User: A tryptophan on a loop stands out among the residues at this site on [ribosomal protein bS18]-alanine N-acetyltransferase from Ferrimonas aestuarii.

The target sequence is: MGNVVETIMNIEFFPFEQFPMAALLEIESACHPFPWTEAVLSGCQGQGYDFVVAAIKGKPIGYYITHRVLDEATLMNICVHPNHQGKGYGGQLLQNALERLKRHSITHCFLEVRASNKGAGALYQKLGFLLIDKRKGYYRTNGEREDALVMSLQLQ

The starting 84-residue minibinder is: QEVVYYPEQNYLRVGDALLAYTPIPIEGEYIFRFIIERNGERKRREILAEEEEDKLYVKLEGEPEQVFSDFDSLLKYIARKLAQ

How do they meet?

Expert: All structures and effects here come from computation, not from experiment. The binder lays its strands across the site, with its P25 against that tryptophan, target W36. Binder T22 hydrogen-bonds to target H67, binder R42 and R44 pair with target E72, and binder E27, E29 and E46 face target arginines.

User: What does K43R+E46L+L48P do to the binder?

Expert: Predicted binding is improved, and this mutant becomes the running best. L46 trades a salt bridge with target R135 for packing against it, P48 grazes target Y138, and position 43 makes no lasting contact. Leucine may suit the arginine's hydrocarbon stem, though this mutant alone cannot assign credit.

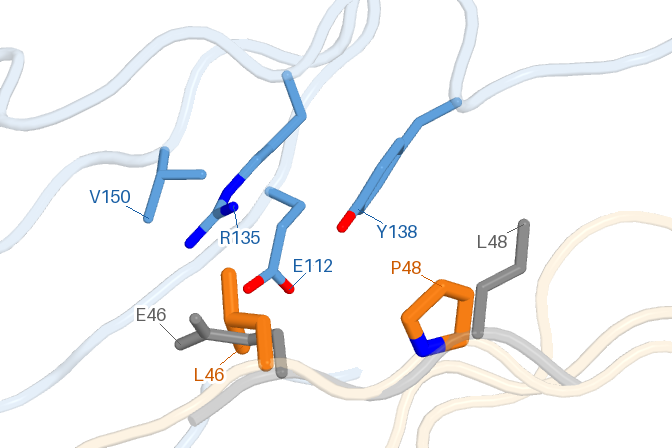
E46L+L48P near target R135 and Y138, with old side chains gray, new ones orange and target residues blue. Dashes in these pictures mark polar contacts in a single prediction; some don't hold up in repeat predictions, and the text doesn't count them.

User: Building on that, what about I31L+I35V+E50R?

Expert: Predicted binding is essentially unchanged, so the running best stays. L31 adds contact with target E112, while V35 loses target E72 and R50 gives up a salt bridge to target R140. Gains and losses may cancel.

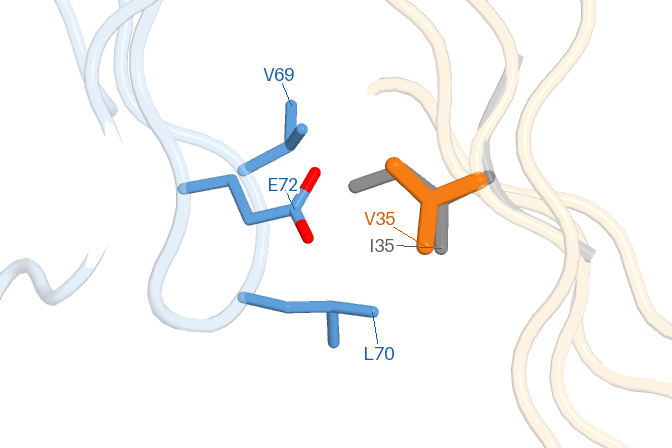
I35V beside target V69, L70 and E72.

User: And A20T+E27Y?

Expert: This mutant is predicted to bind more weakly and is set aside. T20 keeps target V69 but loses L70. Y27 still lies against target F34 but cannot form glutamate's salt bridge to target R114. Either loss could matter.

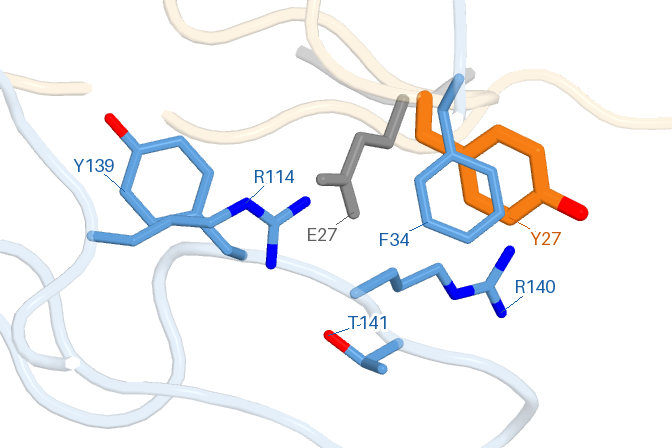
E27Y among target F34, R114, Y139 and R140.

User: How does P7A+L46E fare?

Expert: Predicted binding is reduced. Position 7 has no steady contact either way. E46 regains its salt bridge to target R135 but sits near target E112, so repulsion may explain why leucine, which is retained, does better.

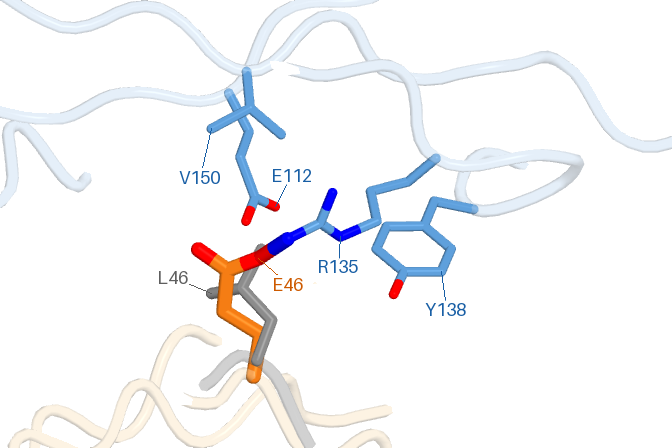
L46E with target E112, R135, Y138 and V150.

User: What happens with E8L+R44E?

Expert: The mutant is much less likely to bind, by the model, and is dropped. Binder R44 pairs with target E72 and rests on target F110; glutamate loses both and brings negative charge near target E112. Binder R33 also switches from target T74 and E112 to E72. Position 8 only brushes target Q47, making the charge reversal the likelier cause.

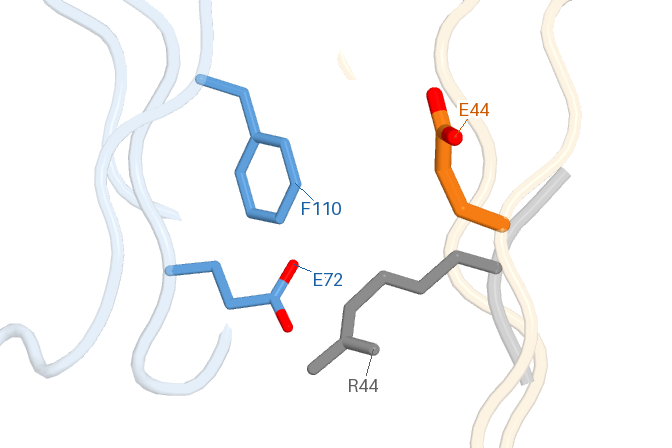
R44E beside target E72 and F110.

User: What about Q9R+N10H?

Expert: It is predicted to bind about as well as the running best, which stays. H10 leans on target H67 as asparagine does, and position 9 still only skims target Q47 and V69.

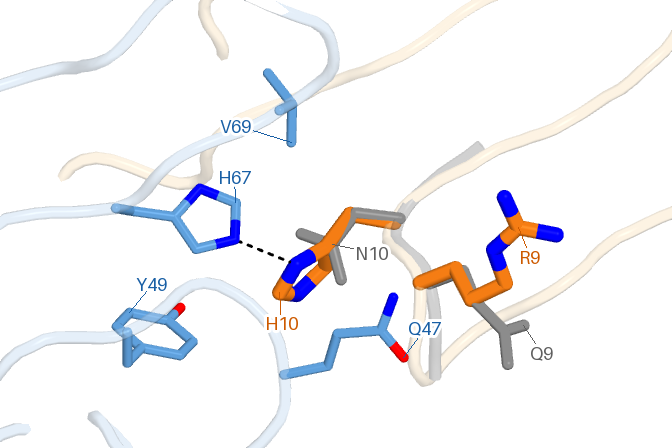
Q9R+N10H near target Q47, Y49, H67 and V69.

User: And E29Y+E61P?

Expert: Predicted binding is about the same, so neither mutation is kept. Y29 replaces a salt bridge to target R140 with packing on target Y138 and R140 and a hydrogen bond to the Y138 backbone, apparently an even trade. Position 61 has no stable contact.

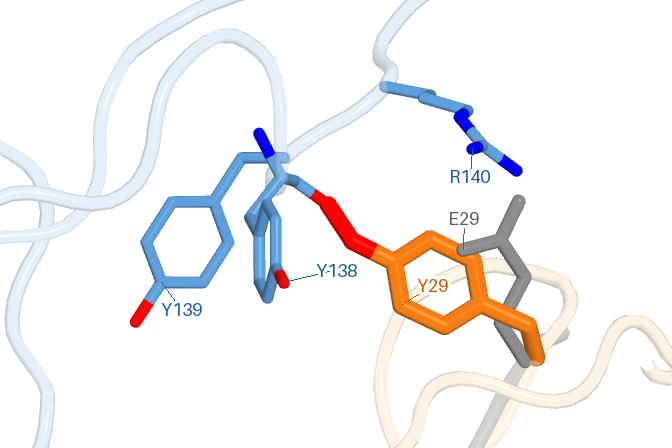
E29Y beside target Y138, Y139 and R140.

User: What does E29L+R44F do?

Expert: Weaker binding is predicted, and the running best stands. L29 loses the salt bridge to target R140. F44 leaves target E72 and F110 and scarcely reaches target I132. Since other replacements at 29 are tolerated, losing the arginine probably matters more.

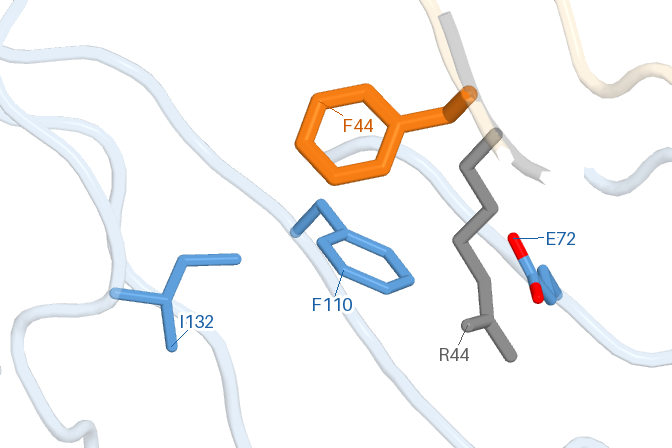
R44F with target E72, F110 and I132.

User: How about T22S+I26W+R33M?

Expert: Predicted binding is sharply reduced, so none is kept. Binder R33 hydrogen-bonds to target T74, lies on F110 and pairs with E112, whereas methionine merely grazes T74. S22 keeps its hydrogen bond to target H67 but loses target M76. W26 gains target F34 and R114, while binder E27 loses its bridge to R114. The damage may be shared.

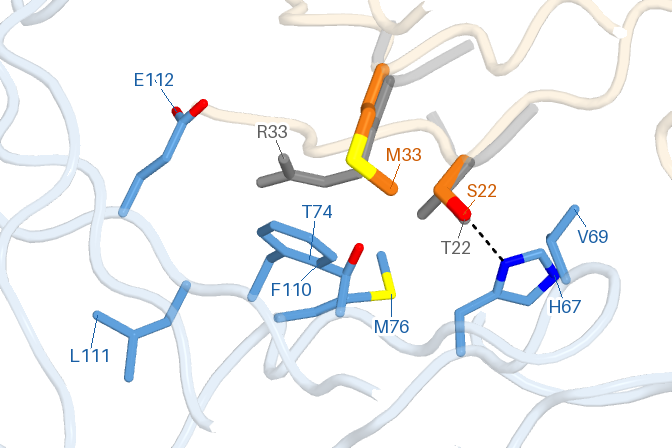
T22S+R33M among target H67, T74, M76, F110 and E112.

User: And I26D+E27A?

Expert: This leaves predicted binding unchanged, and the running best with it. A27 loses the salt bridge to target R114, but D26 picks it up while staying against target Y139. The neighboring acid may be standing in.

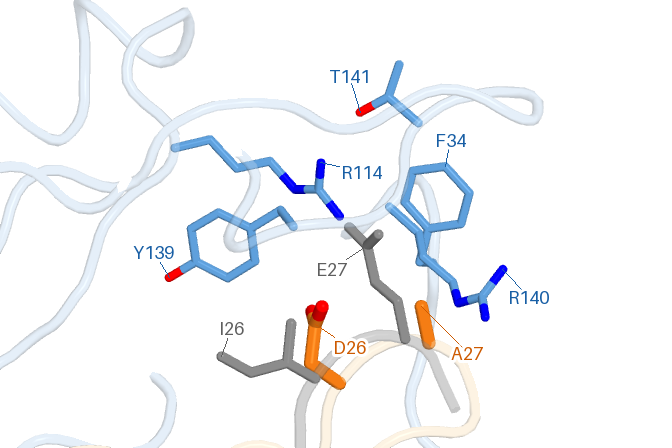
I26D+E27A near target F34, R114, Y139 and R140.

User: What comes of N10M+Y21Q+R33L?

Expert: The mutant is predicted to bind far more weakly and is discarded. M10 adds contact with target Y49, and position 21 remains peripheral. L33 loses arginine's hold on target T74, F110 and E112, suggesting again that a hydrophobic residue cannot replace a long, charged one here.

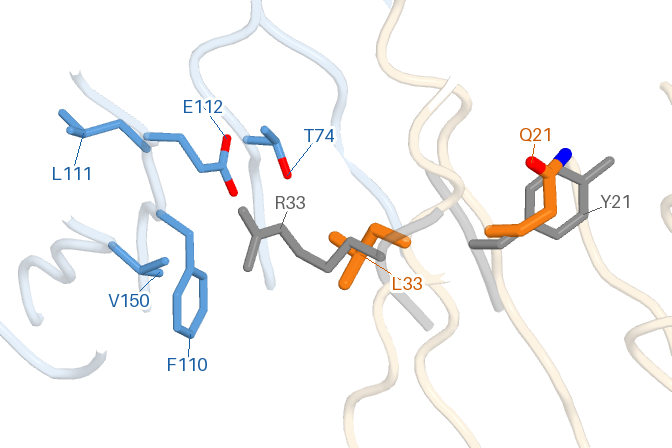
Y21Q+R33L with target T74, F110 and E112.

User: What about I24Y+E27Q+R42K?

Expert: Binding is much less likely, by the model, so the running best stays. Y24 contacts target M76 and E112 instead of T74, and may be too bulky. Q27 loses the bridge to target R114. K42 keeps the bridges to target D71 and E72 but no longer packs against E72. No mutation is isolated as the cause.

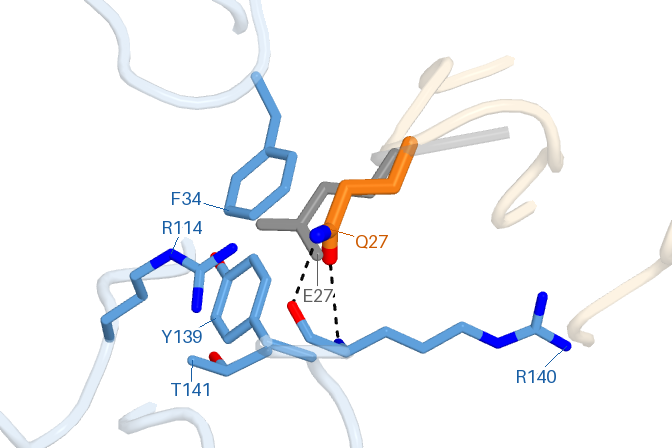
E27Q among target F34, R114, Y139 and R140.

User: And T22K+I24E+L46Y?

Expert: Predicted binding is greatly reduced, and the mutant is dropped. The model cannot place the binder reliably, so contacts offer no explanation. Charges may be unwelcome where binder T22 and I24 normally nestle against target H67, T74 and M76.

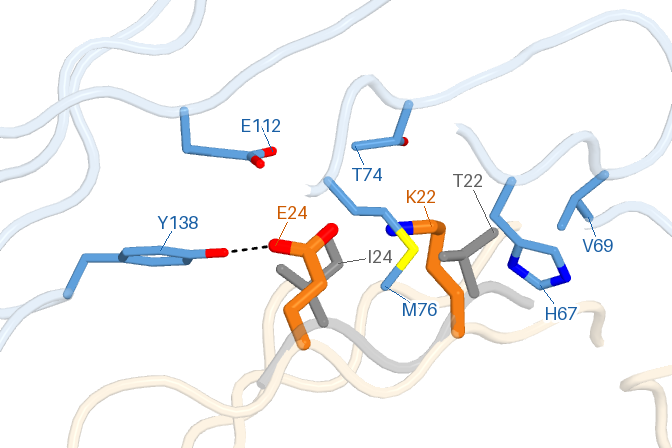
T22K+I24E with target H67, T74, M76 and E112.

User: How does Y30W+R42E+L46V do?

Expert: Far weaker binding is predicted, so it is not carried forward. W30 settles against target V40, and V46 stays on target R135. E42, however, faces target D71 and E72 with like charge where arginine forms salt bridges, and that repulsion is the likeliest cause.

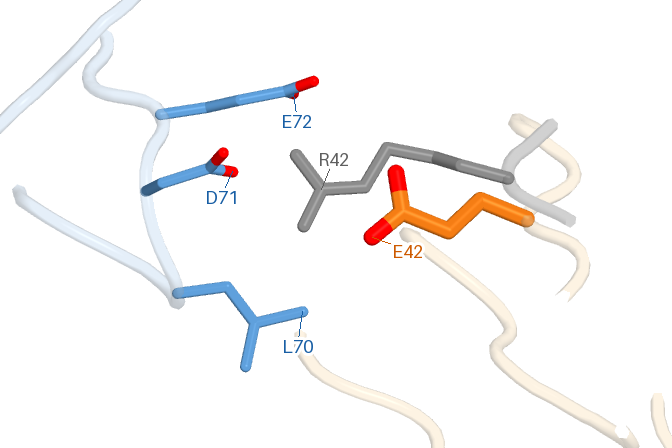
R42E beside target L70, D71 and E72.

User: What about E29S+L46T+P48L?

Expert: Predicted binding holds level, and the running best remains. S29 loses the bridge to target R140, while T46 hydrogen-bonds to target R135 and Y138, and L48 packs against that tyrosine. Position 46 seems to accept a neutral polar residue too.

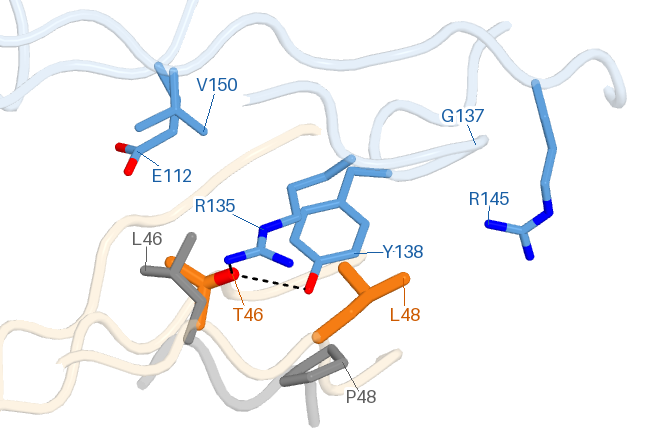
L46T+P48L near target E112, R135 and Y138.

User: And Q9G+I24F+I35T?

Expert: Predicted binding falls steeply, and none is kept. F24 leaves target T74 for W36 and M76. T35 stays on target L70 and swaps packing on target E72 for a hydrogen bond, while position 9 remains marginal. As with tyrosine, a ring at 24 may fit poorly despite its new contacts.

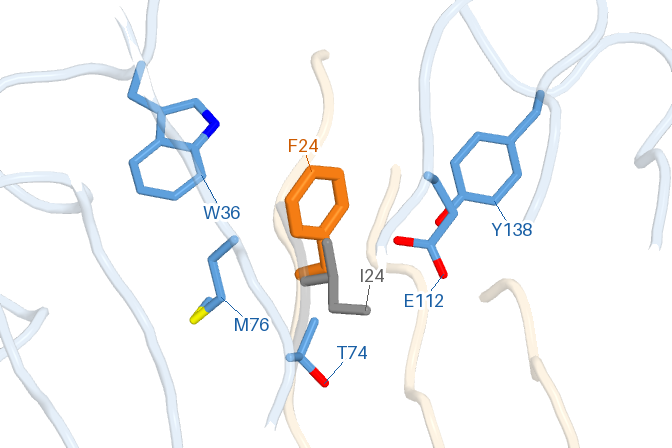
I24F among target W36, T74 and M76.

User: What does Y5R+L46E+P48I give?

Expert: It is less likely to bind, by the model, and is set aside. Position 5 makes no lasting contact, and I48 gains packing on target Y138. E46 again bridges to target R135 while lying near target E112, which supports the idea of repulsion.

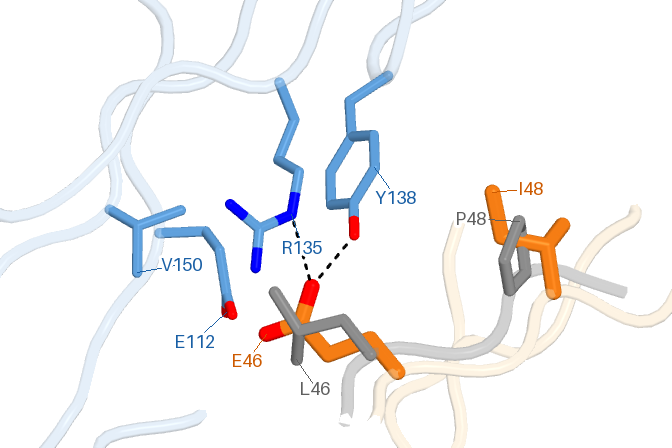
L46E+P48I with target E112, R135 and Y138.

User: How about N10H+Y11L?

Expert: This mutant is predicted to bind more tightly and becomes the running best. H10 rests against target Y49 as well as H67, and L11 lightly touches target V69 and L70, where tyrosine has no steady contact. Histidine's ring may suit its aromatic neighbors, but Q9R+N10H shows no gain, so Y11L or the pairing may be needed.

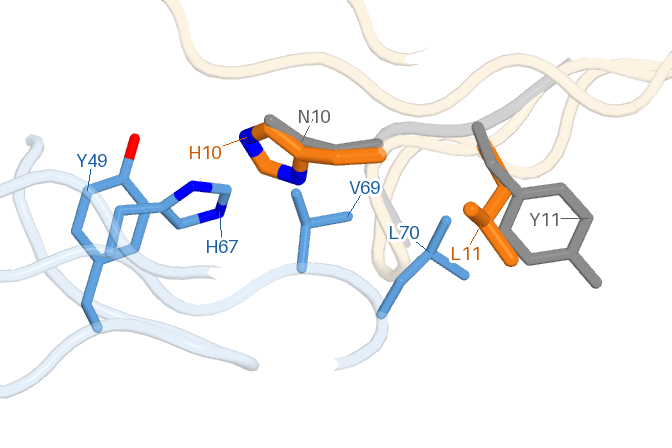
N10H+Y11L near target Y49, H67, V69 and L70.

User: From there, what does I24V+E27A do?

Expert: Predicted binding is little changed, so neither is adopted. V24 only brushes target T74. A27 keeps target F34 but loses R114, Y139 and R140, while binder E50 gains a bridge to target R145. The contacts of E27 appear dispensable or replaceable.

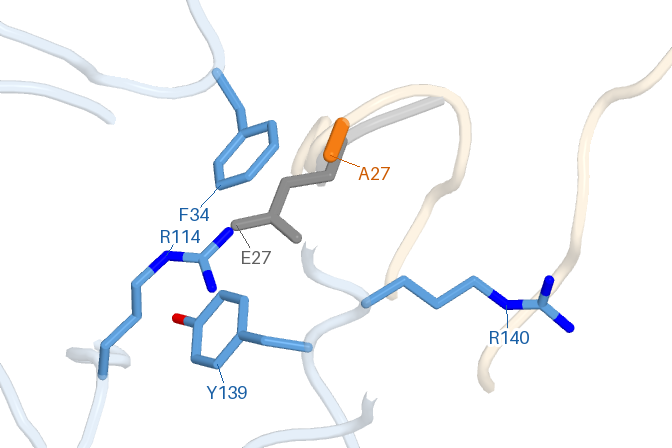
E27A beside target F34, R114, Y139 and R140.

User: Which design is best overall?

Expert: The one carrying N10H+Y11L+K43R+E46L+L48P, which has a confidently modelled interface and is predicted to bind more tightly than the start.

Its sequence is: QEVVYYPEQHLLRVGDALLAYTPIPIEGEYIFRFIIERNGERRRRLIPAEEEEDKLYVKLEGEPEQVFSDFDSLLKYIARKLAQ

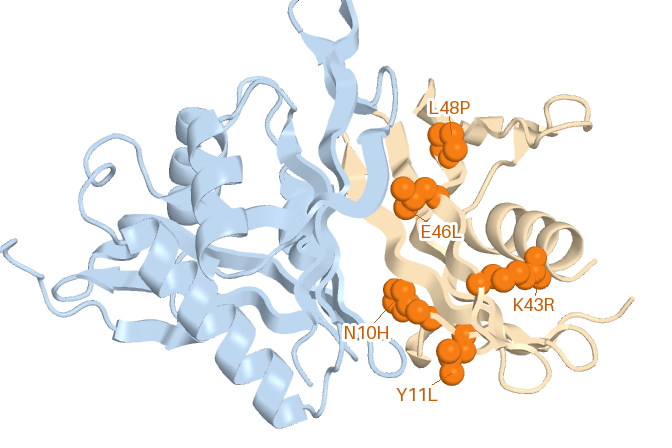
The final complex, with the target pale blue, the binder pale orange and side chains that differ from the start as orange spheres.

User: What does this target want from a binder?

Expert: The predictions favor arginines at binder positions 33, 42 and 44, facing the acidic target residues D71, E72 and E112, with binder R33 and R44 also lying on target F110. They favor compact, uncharged residues at 22 and 24, such as threonine and isoleucine, against target H67, T74 and M76, next to binder P25 on target W36. They also favor a neutral residue such as leucine at 46 against target R135, and histidine at 10 together with leucine at 11, by target Y49 and H67. Binder positions 27 and 29 appear more forgiving.

Because the mutations come in groups, these preferences are inferences. The predictions argue against acids at 42, 44 or 46, hydrophobic replacements at 33 or 44, aromatic rings at 24, and charging 22 and 24 together.